# Changing a nanobody against a VapC toxin

The starting design is a nanobody set against a VapC family toxin, or possibly one domain of it, from a candidate division NC10 bacterium.

Target: MSVGEYVTDTQALLRYSGLSAGRLSPPARRIFRRCEEGRDNIIVPTIVAWETGLLAEDGAITLRPSFAQWWDTLASIPNYNIHPLDIEVVKAAYGLTILTDPSDRLIVATALALDLPLITADSRITDSGLVRVVW

Starting nanobody: QVQLQESGGGLVQSGGSLRLSCAASRNDFNFAEMGWYRQAPGNQRELVASIEFFGLKFYVDSVKGRFTISRDIAENTVYLQMNSLNPEDTAVYYCKGVQRPYGKEYDYWGKGTQVTVSS

This is the structural model for those sequences.
């Protein structure tokens, strides 16, 4: 079987890891499960890490034992890949003005730059038609 | 809602081994952290070992090298392998799951399983 590759948004990751209320859809949960089994890869945009930092500063989530340690642990897992905010992502983000949230724009741009589907429950992203969505 | 059920306790001779399991009643609901606690008669409940969702483990000093925590995310189950048991390990062992939505912490406890180590 081929290895699936998927970009995650912030809420999907937080729901999967027990840091946000709400549940993953069955397709999204299957992708994360396959990743834990070594069969799929999850691409985490660096802007997702930035967004979790802002949420932690606001008290909306808690990353234990620390923000840095939590992310170091995730980054050490072979099937999780943190994708940098590089010029190719910025070029893909340019002109995505229908997405008014800067983080959503950069998440979608990461998926576009990599030509990969995005795991998201966000109806604005889905309805935009900008990127292939799994939910 | 979600319930935690421990199993694998029992009576064992000093030097023996036991493997505890704790299964959640649902697998569409994940914990940010799971752990094992124990309580001997007359004592407060104390942490034994914990595992963060992505695998970072913690052990209290008294069990390091003897106990191993692990989890199966797909089955929403946490395990405690207990080797080289001694009578001081005798206690009721409790499974704990932790969820941290919106900066709050919600603890879910199992009902406990007795571990008795005879000399």

Its CDR1 and CDR2 loops meet the target's helical Tyr16 and Ser17, CDR2 also reaches Trp70, and CDR3 lies along target loops bearing Gly18, Ala21 and Arg64. Numbering is sequential along each chain, not by an antibody scheme. All structures and binding effects here are computed, not measured. Each mutant is built on and compared with the incumbent, the best design so far.

## Pro101Ala

Pro101 in CDR3 rests on the target's Ser20 and Ala21. What happens when it becomes alanine?

Predicted binding is improved, and Ala101 is carried forward. It touches the same residues, so the contacts leave the gain unexplained.

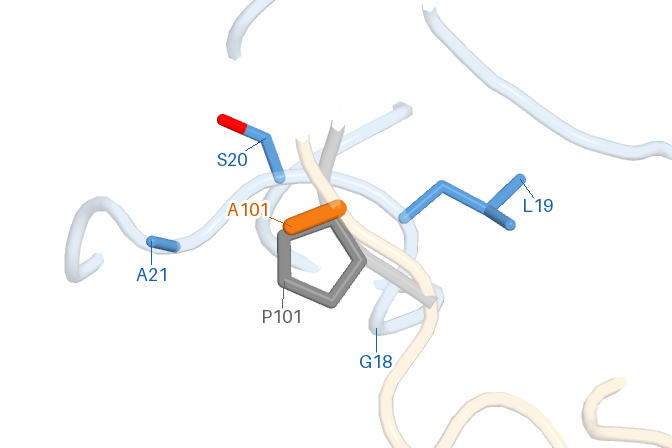
Pro101Ala beside target Ser20 and Ala21, with the old side chain gray, the new one orange and the target blue. Throughout, dashed lines are the polar contacts of just the one model drawn; only those that persist from model to model count as bonds in the text.

## Glu52Gly

Glu52 in CDR2 only grazes the target's Arg64. How does glycine fare there?

The mutant is far less likely to bind, by the model. Gly52 has no lasting contact. So faint a touch hardly explains the drop; glycine may also loosen CDR2.

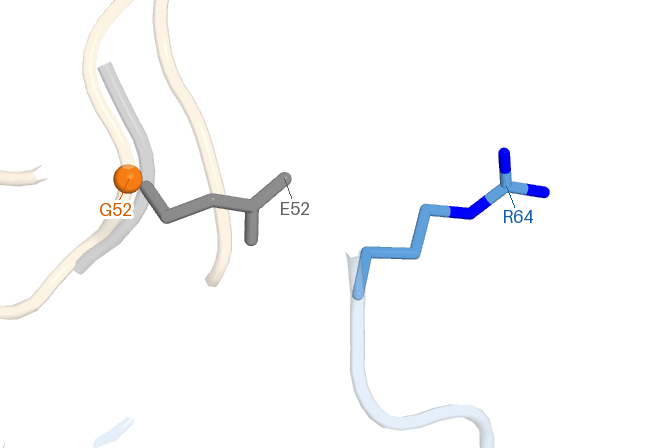
Glu52Gly near target Arg64.

## Asp28Glu, Phe54Ser, Arg100Trp

CDR1's Asp28 pairs with target Arg23 and touches Arg29. CDR2's Phe54 nestles against target Ser17, Trp70, Leu74, Ile77 and Tyr80. CDR3's Arg100 makes a backbone hydrogen bond to target Gly18 and leans on Arg64. What follows from changing all three?

Predicted binding is greatly reduced. No reliable pose emerges, and this mutant alone cannot show which change is responsible.

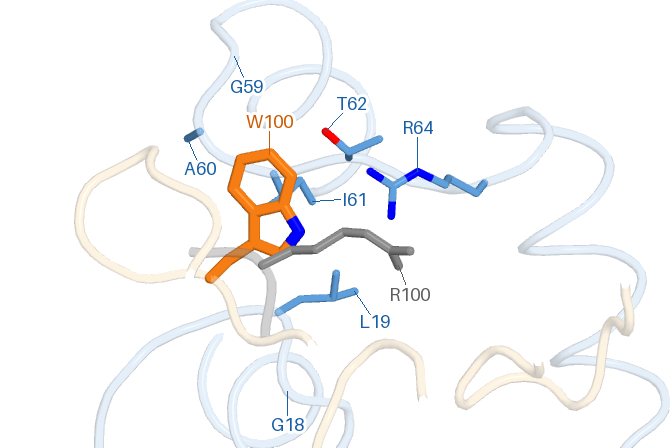
Arg100Trp with target Gly18, Ile61 and Arg64.

## Ala32Trp, Phe53Ser

Ala32 in CDR1 sits on target Gly18, and Phe53 in CDR2 covers target Tyr16 and Ser17. What if the first grows and the second shrinks?

This mutant underperforms badly in silico and cannot be placed with confidence. Tryptophan may crowd the target's loop, serine may leave Tyr16 uncovered, or both.

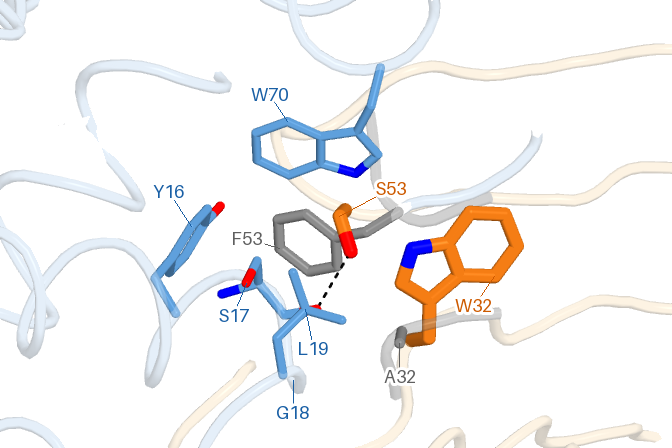
Ala32Trp and Phe53Ser with target Tyr16, Ser17 and Gly18.

## Ala32Val, Phe54His, Phe58Tyr

Ala32 meets target Gly18, Phe54 occupies the patch around target Trp70, and CDR2's Phe58 brushes target Pro65. How do these modest changes combine?

By the model, binding is far less likely, with no dependable pose. Histidine's polarity or valine's extra bulk could be at fault, but the effects cannot be separated.

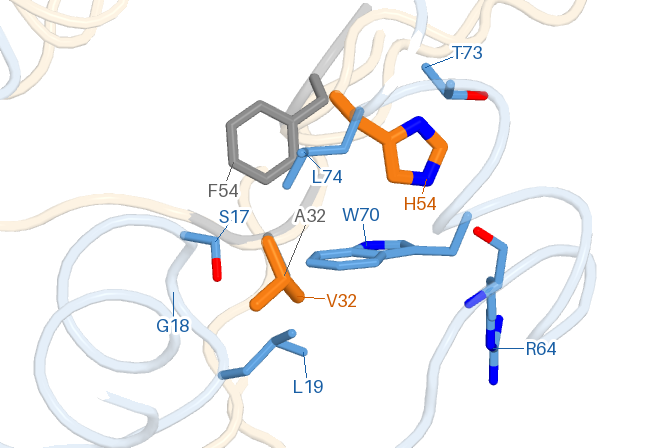
Phe54His and Ala32Val, laid onto the earlier design's pose, with target Gly18, Trp70 and Leu74.

## Phe54Ser

What does serine do on its own in place of Phe54, whose neighbors include target Trp70, Leu74, Ile77 and Tyr80?

Predicted binding is sharply reduced, and the pose becomes uncertain. A small hydroxyl side chain probably cannot cover this largely hydrophobic patch. This change could by itself account for the earlier triple mutant containing it.

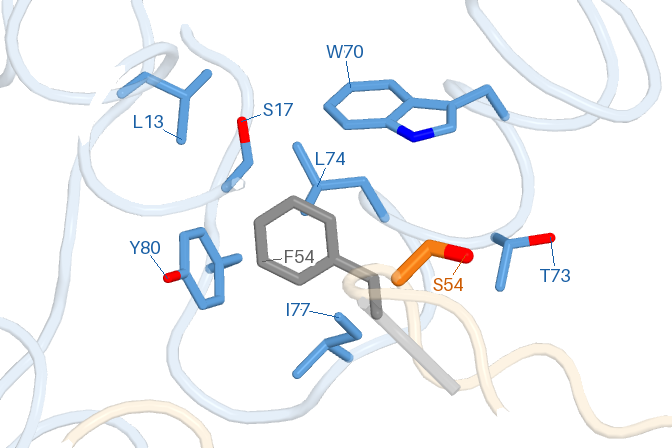
Phe54Ser with target Trp70, Leu74, Ile77 and Tyr80.

## Arg100Thr, Tyr102Asn

Arg100 bonds to target Gly18 and lies against the like-charged Arg64. Tyr102, also in CDR3, touches target Ala21 and bonds backbone to backbone with Ala60. What do smaller polar residues bring?

The mutant outperforms in silico and becomes the incumbent. Thr100 keeps the Gly18 bond and settles on target Leu19 and Ile61, while Asn102 makes no steady contact. Binder Glu52 now hydrogen-bonds to Trp70 and Ala32 reaches Leu19, though binder Ile73 leaves Tyr16 and Ala101 leaves Ser20. Relief of charge repulsion plausibly helps, but neither change is tested alone.

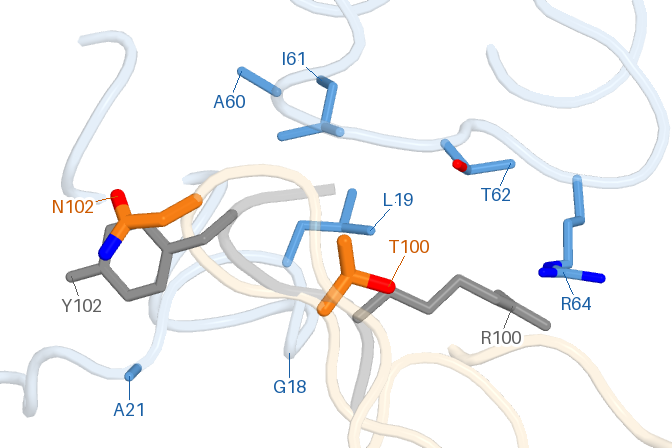
Arg100Thr and Tyr102Asn with target Gly18, Leu19, Ile61 and Arg64.

## Glu52Ile, Phe54Asn

Glu52 now bonds to target Trp70, and Phe54's patch extends to target Tyr16. What if the polar site turns nonpolar, and the nonpolar site polar?

Predicted binding is reduced. Ile52 merely skims Arg64, Pro65 and Trp70. Asn54 bonds to Trp70's backbone and touches Thr73 and Leu74. A new salt bridge from binder Glu75 to target Arg33 apparently does not offset the lost contacts.

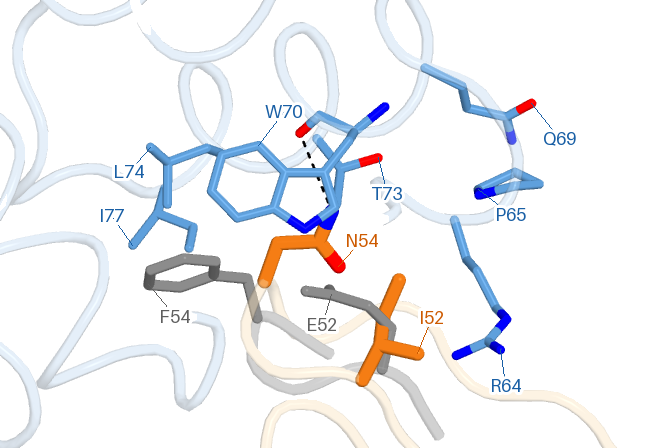
Phe54Asn and Glu52Ile with target Trp70, Thr73 and Leu74.

## Asn30Tyr, Glu52Leu, Phe54Arg

CDR1's Asn30 hydrogen-bonds to the backbone of target Tyr16, while Glu52 and Phe54 both engage target Trp70. How does this combination compare?

It underperforms by a wide margin in silico. Tyr30 rests on Tyr16 without the bond, Leu52 lies against Arg64, and Arg54 touches Ile77 and forms a salt bridge with target Glu36. Binder Phe53 shifts from Tyr16 to Leu74 and Ile77. The lost hydrogen bonds and aromatic packing may all contribute.

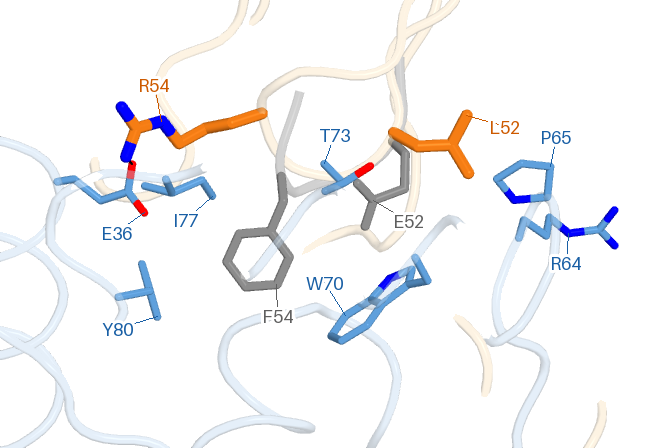
Phe54Arg and Glu52Leu with target Glu36, Arg64, Trp70 and Ile77.

## Phe29Ile, Asn102Tyr

Neither Phe29 in CDR1 nor Asn102 steadily touches the target. What comes of changing them?

Predicted binding is essentially unchanged, and the incumbent stays. Neither new residue gains a lasting contact, suggesting that tyrosine at 102 adds little here.

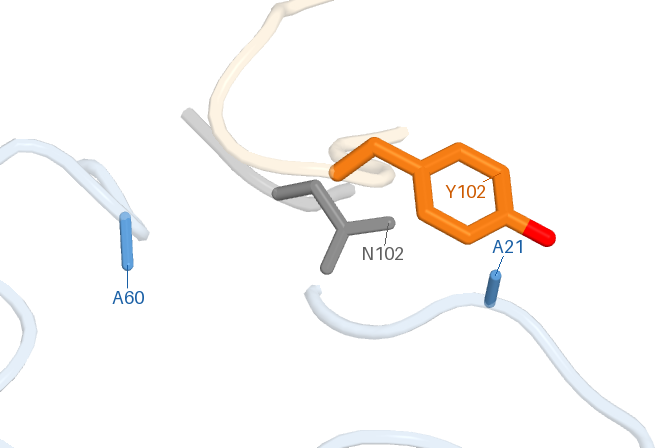
Asn102Tyr near target Ala21 and Ala60.

## Phe53Val, Glu105Met

Phe53 spans target Tyr16 and Ser17, and CDR3's Glu105 forms a salt bridge with target Arg64. What do aliphatic replacements do?

The mutant is less likely to bind, by the model. Val53 retains only Ser17, Met105 scarcely reaches Arg64, and binder Glu52 loses Trp70. Either the missing ring or the missing charge could be responsible.

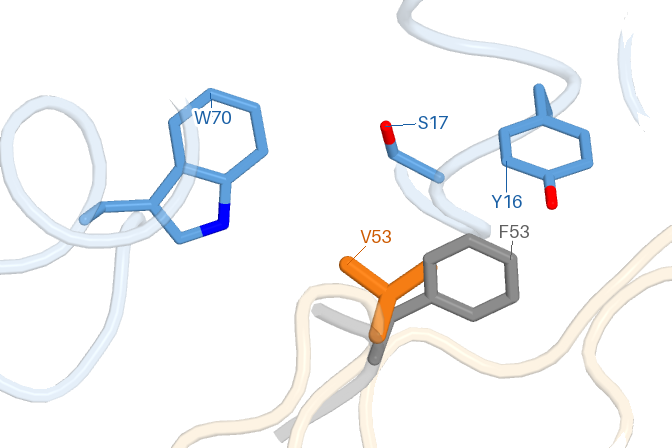
Phe53Val with target Tyr16, Ser17 and Trp70.

## Phe53Ile, Glu105Met

What if isoleucine replaces the ring on target Tyr16 and Ser17, with methionine again replacing the partner of target Arg64?

Predicted binding is again reduced. Ile53 also keeps only Ser17, Met105 has no stable contact, and Glu52 parts from Trp70. Since both mutants share Met105, position 53's role remains unsettled.

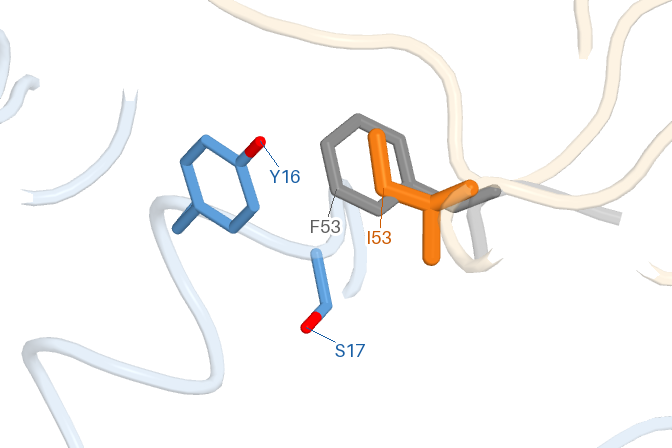
Phe53Ile with target Tyr16 and Ser17.

## Phe31Tyr, Gln99Leu

CDR1's Phe31 lightly touches target Ser17 and Gly18, and CDR3's Gln99 rests on Gly18. How do tyrosine and leucine fare?

The mutant underperforms severely in silico. Both new residues keep the old contacts, which therefore offer no explanation.

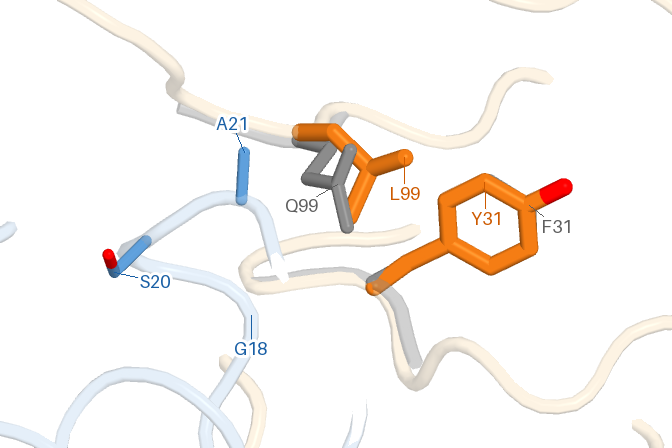
Gln99Leu and Phe31Tyr with target Gly18, Ser20 and Ala21.

## Asn30Asp, Gln99Arg

Asn30 bonds to target Tyr16's backbone, and Gln99 meets target Gly18. What happens when both become charged?

Binding is much less likely, by the model, and no convincing pose appears. Aspartate cannot donate a hydrogen bond as asparagine can, and arginine may fit poorly beside Gly18; either could matter.

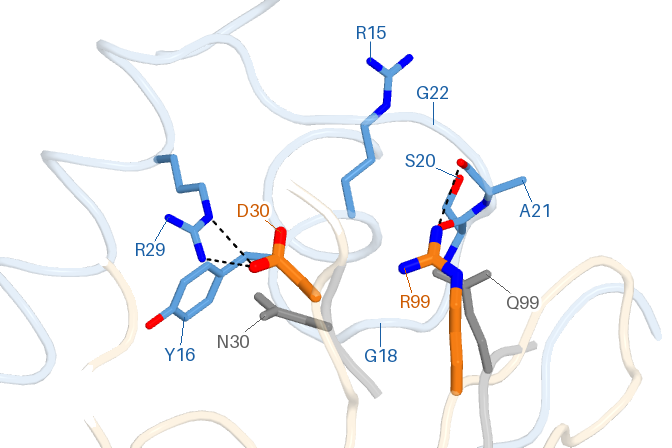
Gln99Arg and Asn30Asp with target Tyr16, Gly18 and Arg29.

## Asn27Gln, Val98Ser, Asn102Tyr

In the incumbent, CDR1's Asn27 and CDR3's Val98 and Asn102 all lack steady target contacts. What is the effect of changing them together?

Predicted binding is improved, and all three changes are kept. Gln27 just brushes target Arg33, while Ser98 and Tyr102 have no firm contacts. An effect on loop shape is possible, but the contacts do not explain the gain.

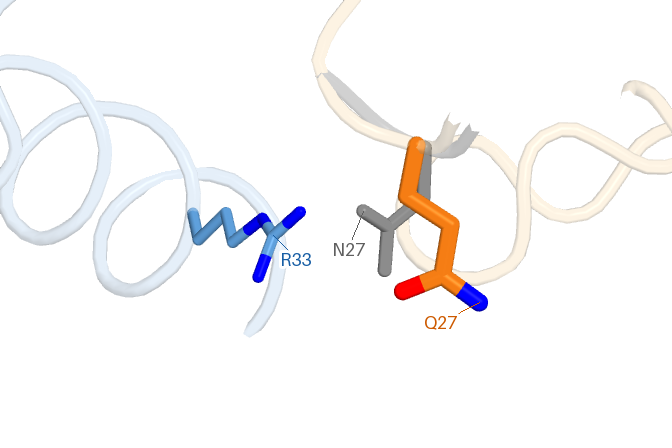
Asn27Gln near target Arg33.

## What this target wants

The best design overall carries Asn27Gln, Val98Ser, Arg100Thr and Pro101Ala, with Tyr102 restored. It far outperforms the start in silico, although its predicted interface is only moderately certain.

Final nanobody: QVQLQESGGGLVQSGGSLRLSCAASRQDFNFAEMGWYRQAPGNQRELVASIEFFGLKFYVDSVKGRFTISRDIAENTVYLQMNSLNPEDTAVYYCKGSQTAYGKEYDYWGKGTQVTVSS

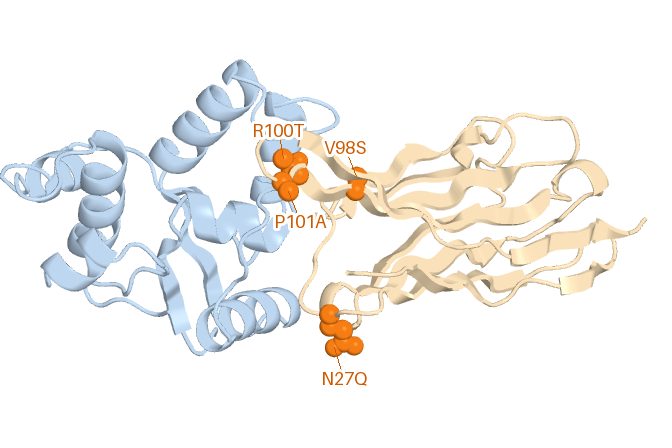
The final complex, with the target pale blue, the binder pale orange and side chains that differ from the start as orange spheres.

The predictions favor a large hydrophobic ring at binder position 54, covering target Trp70, Leu74, Ile77 and Tyr80. They also favor glutamate at 52, beside Trp70, and alanine at 101, against Ala21.

On evidence from combined changes, they favor neutral threonine at 100, against target Leu19 and Ile61, and keeping Phe53 on Tyr16, Asn30 bonded to Tyr16's backbone and Glu105 paired with Arg64. Small Ala32 and polar Gln99 appear to suit the surface at Gly18.

The predictions argue against polar or charged residues at 54, glycine at 52 and, more tentatively, bulk at 32 or positive charge beside target Arg64.